XerD is a tyrosine recombinase from Agrobacterium fabrum, and its core-binding domain was the target for this nanobody. The site was a mostly helical surface, mixing hydrophobic side chains with polar and positively charged ones.

Target sequence: GRDGARLESFLEMMSAERGAAANTLSSYEHDLADLREFLGRRGQSLTEAQTPDLSAYLTHLAAQGFAATSQARRLSSMRQFYRFLY

Starting nanobody: EVQLLESGGGEVQPGGSLRLSCAASGFTVSNSVMSWYRQAPGKQREWVSTIDPEGSTFYAESVKGRFTISRDNAKNTLYLQMSSLRAEDTAVYYCAAYVLWPKGGRIIRQDIQLYWGQGTLVTVKP

Numbering runs sequentially along each chain, with no antibody scheme. All structures and binding effects here came from computation, not measurement. Each candidate added mutations to the baseline, the best nanobody up to that point.

The first candidate combined S35R and I112L. In CDR1, S35 only grazed target A62, while I112 in CDR3 lay against target L58, L75 and M78 and made a backbone hydrogen bond to R79. This variant was predicted to engage the target far less strongly than the baseline. No reliable pose emerged, and either mutation could have been responsible.

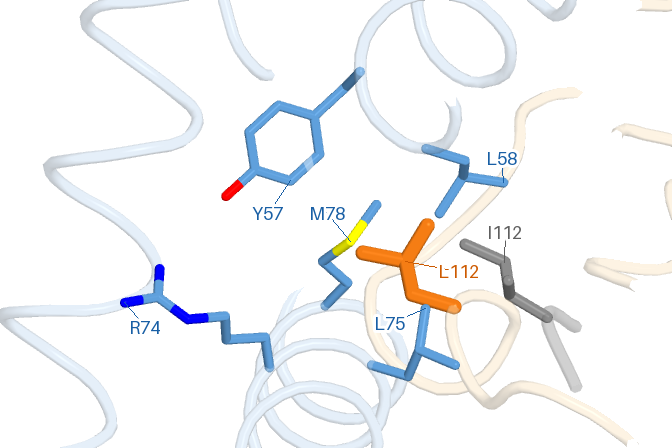
I112L overlaid on the baseline pose near target L58, L75 and M78, with the old side chain gray, the new one orange and target residues blue. These views use one predicted model apiece and draw its polar contacts as dashes; some don't hold up in repeat predictions, and the text doesn't count them.

Next came Q113Y, at a CDR3 glutamine that just brushed target L75 and R79. Here, predicted binding got better. The tyrosine rested on target R79 and hydrogen-bonded to R83, probably because its ring could cover one arginine while its hydroxyl reached the other. Q113Y joined the baseline.

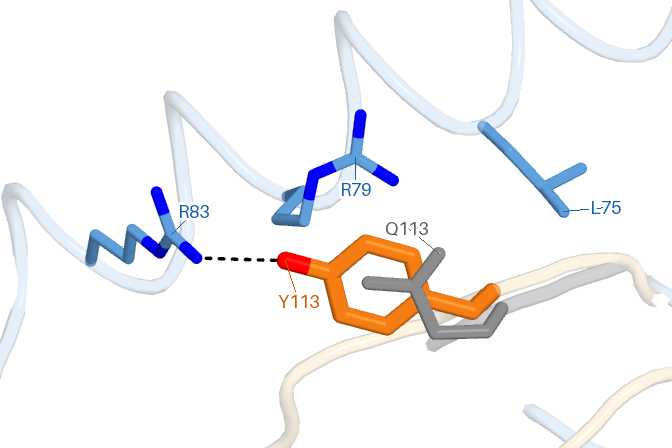
Q113Y beside target L75, R79 and R83.

V33L, L100T, I107E and I112L arrived together. V33 in CDR1 touched target S55, L58 and T59; in CDR3, L100 met target L54, S55 and L58, I107 met Y86, and I112 occupied its hydrophobic patch. Given these mutations, modelled binding dropped sharply. Without a dependable pose, the cause stayed unclear.

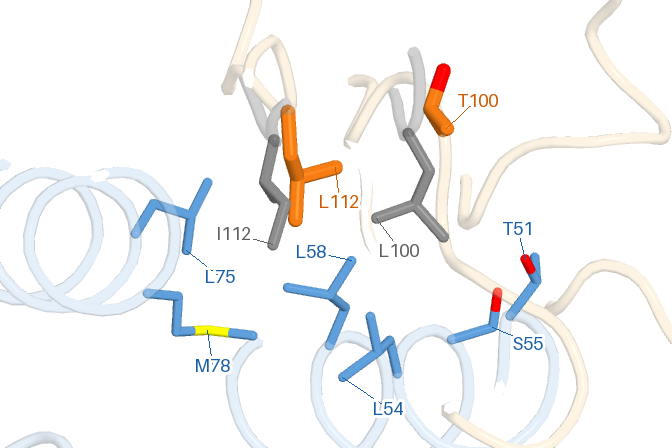
I112L and L100T overlaid on the baseline pose, near target L54, L58, L75 and M78.

I112D put an aspartate in place of the isoleucine facing target L58, L75 and M78. It was predicted to strongly disfavor complex formation. No convincing pose was found, plausibly because burying a charge among oily side chains is costly.

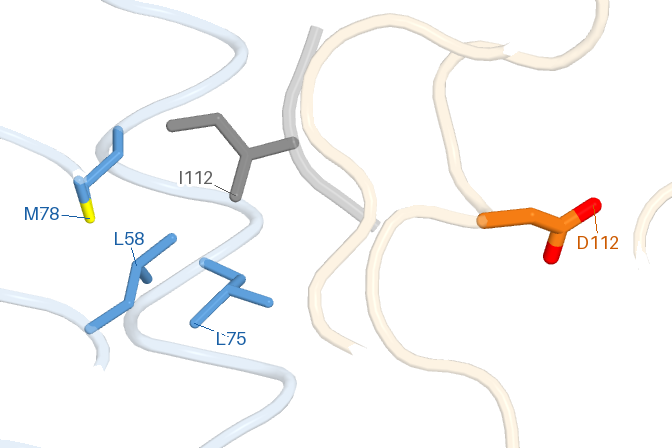
I112D overlaid on the baseline pose, with target L58, L75 and M78.

Another candidate paired L100I with Q110A in CDR3. L100 lay against target L54, S55 and L58, while Q110 touched L54 and hydrogen-bonded to T51. The variant was predicted to engage the target more strongly than the baseline, and both mutations were kept. I100 retained target L54 and L58, A110 skimmed R79 and Y82, and binder L114 gained contact with target Q71. These contacts did not readily explain the gain.

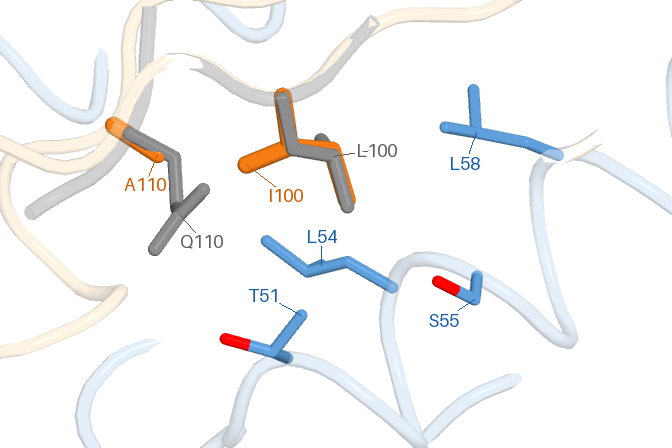
L100I and Q110A with target T51, L54, S55 and L58.

I108Y changed a CDR3 residue that leaned on target Y82 and Y86. Computed binding stayed about where it was, so I108 remained. The tyrosine kept only target Y86, and its ring apparently offered no net advantage.

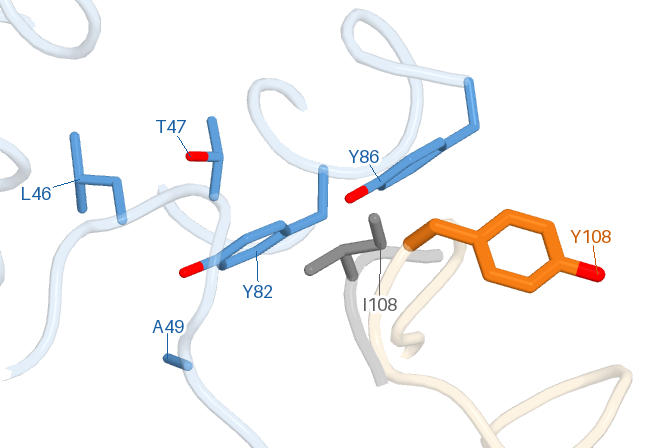
I108Y near target Y82 and Y86.

I112R brought arginine to the position facing target L58, L75 and M78. Predicted binding fell steeply, and no trustworthy pose remained. Both charges had now fared badly here, suggesting that this patch needs a nonpolar partner.

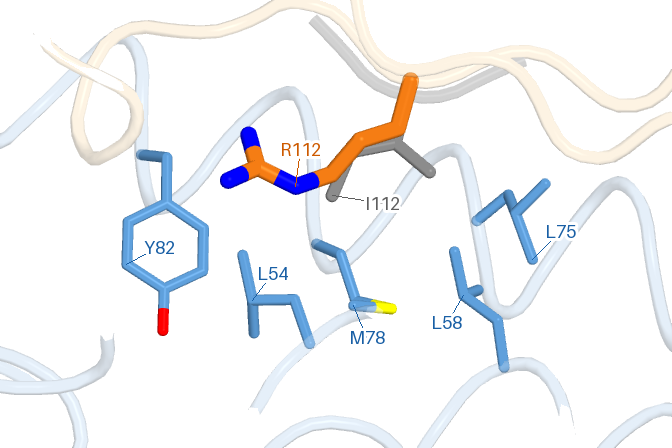
I112R overlaid on the baseline pose, among target L58, L75 and M78.

V33N replaced the valine resting on target S55, L58 and T59. In the model, it heavily disfavored complex formation. Asparagine hydrogen-bonded to target S55 and T59 but left L58, and the binder's framework Y37 lost its hydrogen bond to the backbone of target A62. The new polar bonds probably could not repay the lost hydrophobic fit.

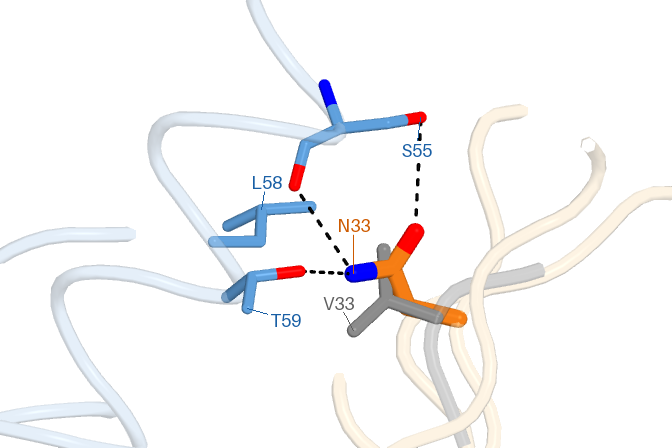
V33N with target S55, L58 and T59.

I107Y and A110F were tried together, where I107 now touched target T51 and A110 scarcely reached R79 and Y82. This variant was expected to engage the target about as strongly as the baseline, and was not kept. Y107 met target Y86, and F110 spread across Q50, T51, L54 and Y82. Extra contact evidently did not guarantee a gain.

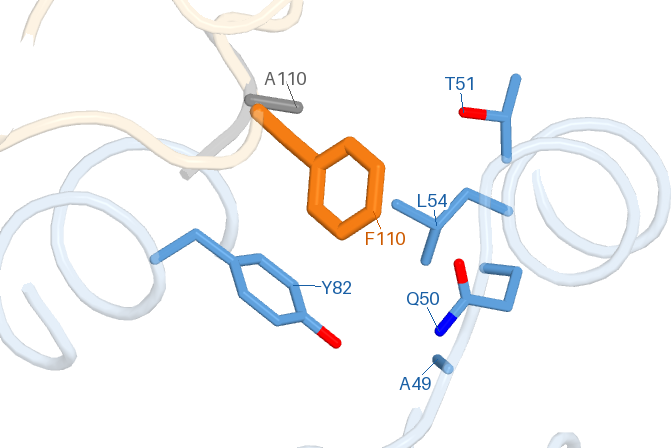
A110F near target Q50, T51, L54 and Y82.

I100W enlarged the side chain sitting on target L54 and L58. This time, predicted binding got worse. Tryptophan also reached target T51 and S55, but neighboring contacts shifted: binder V33 lost target T59, and binder Y98 lost target A62, while others formed. The bulky ring may have nudged the interface into a poorer fit.

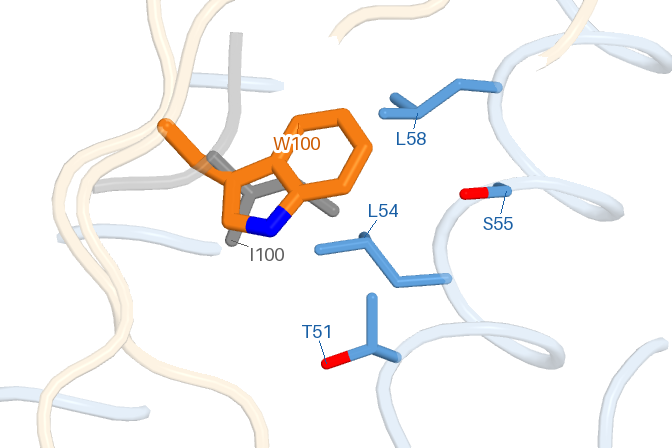
I100W beside target T51, L54, S55 and L58.

V33G came with I107Y, changing the valine on target S55, L58 and T59 and the isoleucine on T51. Given this pair, computed binding dropped a long way. G33 hardly reached target T59, Y107 moved to T47, and binder I112 lost target L58. Binder Y37 again lost its bond to target A62. The missing valine seemed the likelier cause, considering V33N, though this candidate did not isolate it.

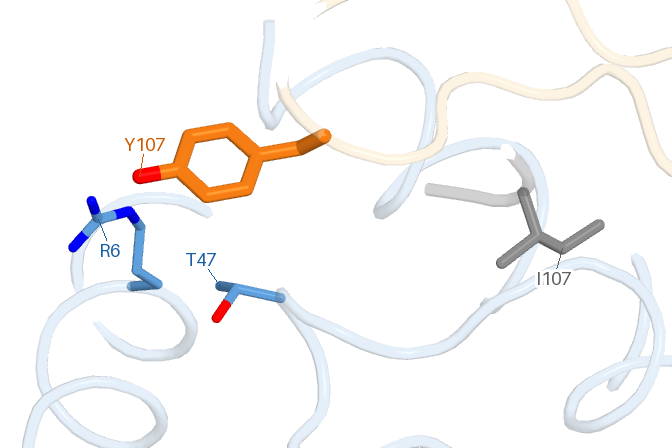
I107Y near target R6 and T47, with the baseline overlaid on the new pose.

The next candidate carried N31T in CDR1 and K103Y, R109A and D111G in CDR3. N31 and K103 had no lasting target contact, R109 lay on target Y86, and D111 formed a salt bridge with R83. Together, the mutations were predicted to favor complex formation, and all four entered the baseline.

Y103 settled on target R83 and Y86, and A109 tucked against L54, M78 and Y82, while T31 and G111 made no steady contact. The backbones of binder I107 and A110 gained hydrogen bonds to target T51 and R83, respectively. The loop may have reseated well enough to outweigh the lost salt bridge, but no single mutation could be credited.

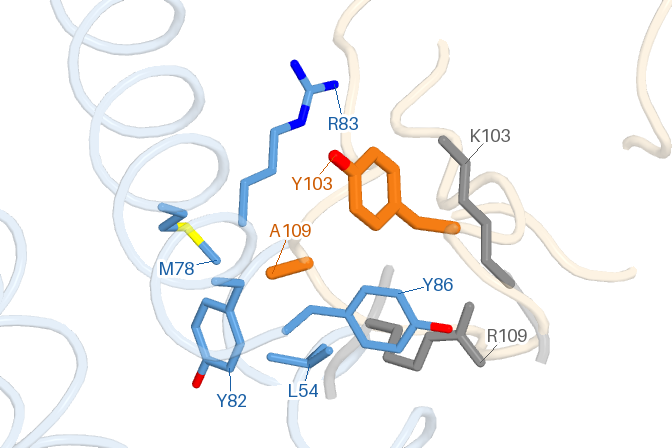
R109A and K103Y with target L54, M78, Y82, R83 and Y86, the previous binder overlaid on the new pose.

V33K, A110M, I112Q and Y113R followed. V33 touched target S55 and L58, A110 met Y82 and R83, I112 sat on L58, L75, M78 and R79, and Y113 engaged R79 and R83. The variant was predicted to hold the target far less strongly than the baseline, and had no reliable pose. Polar groups at two hydrophobic contacts, or a positive charge beside the target's arginines, could have contributed.

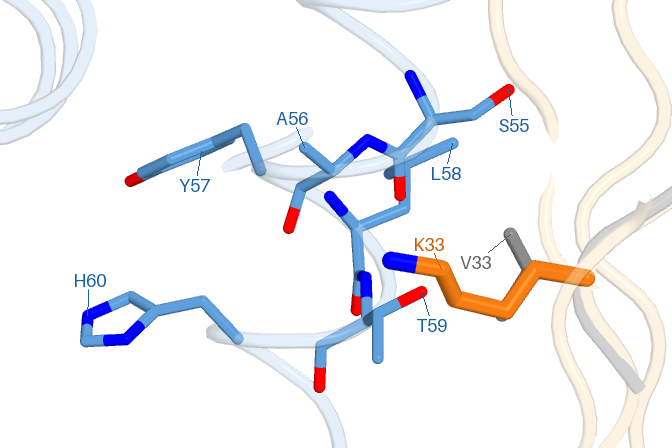
V33K overlaid on the baseline pose, near target S55, L58 and T59.

Y103E and A110W altered the tyrosine on target R83 and Y86 and the alanine on Y82 and R83. Modelled binding stayed roughly where it was, and the baseline stood. E103 made no stable contact, while W110 kept the backbone bond to target R83. Binder G105 replaced I107 in bonding to target T51, so loop rearrangement may have offset the losses.

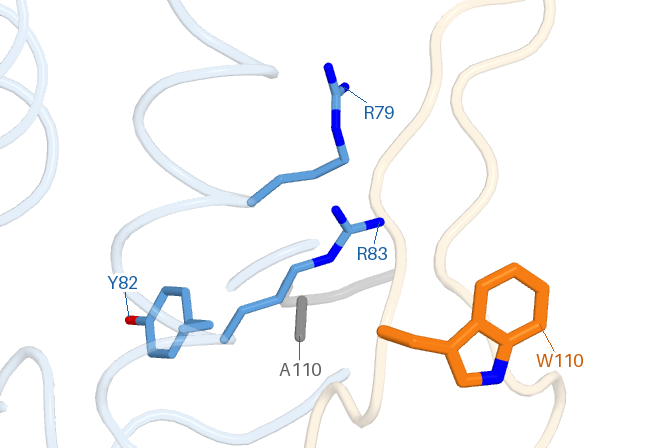
A110W with target R79, Y82 and R83.

Y98L swapped a CDR3 tyrosine that lay against target L58 and A62 and hydrogen-bonded to Q71. Predicted binding dropped sharply. Leucine touched target L58 and L75 but could not supply that bond, and binder V33, Y37 and P53 each lost an interaction. The tyrosine's ring and hydroxyl probably helped seat the surrounding interface.

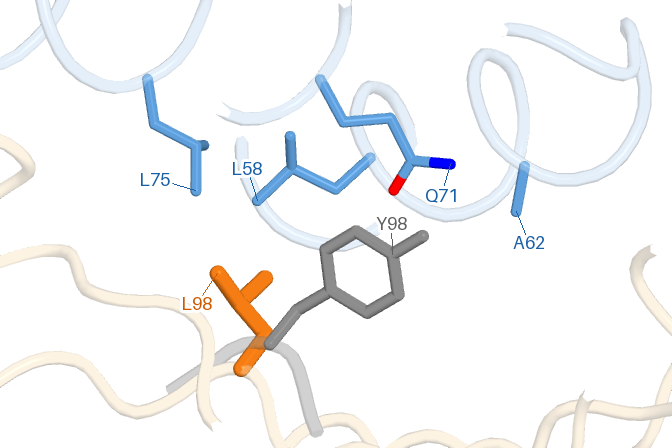
Y98L among target L58, A62, Q71 and L75.

R106F, A110Q, I112Y and Y113W all fell in CDR3. R106 rested on target Y86, A110 on Y82 and R83, I112 on the patch around L75, and Y113 on R79. The combination was predicted to greatly disfavor complex formation, leaving no credible pose. Tyrosine may have been too large at 112, although the other mutations could not be ruled out.

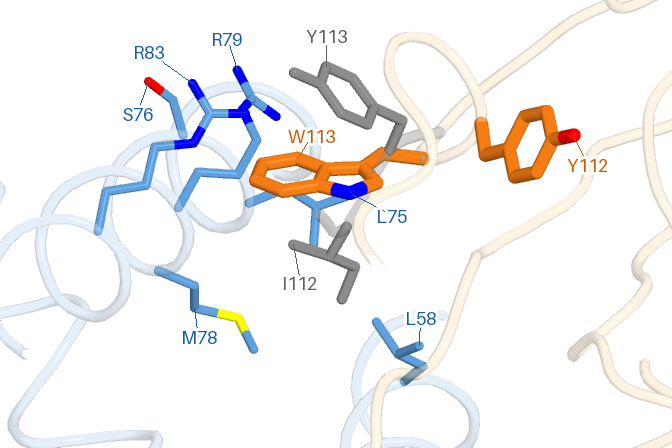
I112Y and Y113W overlaid on the baseline pose, near target L58, L75, M78, R79 and R83.

The best design carried N31T, L100I, K103Y, R109A, Q110A, D111G and Q113Y. It had a confidently modelled interface and was predicted to bind far better than the starting nanobody.

Final sequence: EVQLLESGGGEVQPGGSLRLSCAASGFTVSTSVMSWYRQAPGKQREWVSTIDPEGSTFYAESVKGRFTISRDNAKNTLYLQMSSLRAEDTAVYYCAAYVIWPYGGRIIAAGIYLYWGQGTLVTVKP

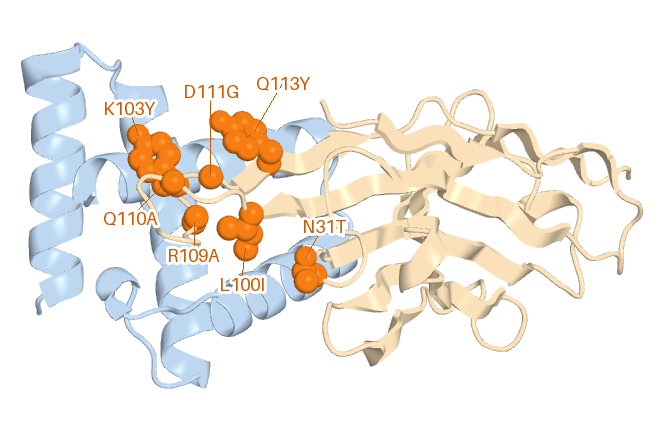
The final complex, with the target pale blue, the binder pale orange and the mutated side chains as orange spheres.

The predictions favored a binder that covers the target's hydrophobic patch of L58, L75 and M78, using valine at 33, tyrosine at 98, isoleucine at 112 and a medium aliphatic side chain at 100. Framework Y37 supplied hydrogen bonds to target A62 and Q71, though it was never varied. Tyrosine at binder 113 suited target R79 and R83. Small residues at 109 and 111 and tyrosine at 103 appeared in a favorable combination, while 107, 108 and 110 seemed more tolerant.

The predictions argued against charge at 112, asparagine or probably glycine at 33, leucine at 98 and tryptophan at 100. Every candidate that changed binder V33 or I112 fared far worse, although the conservative swaps there were only tried alongside other mutations.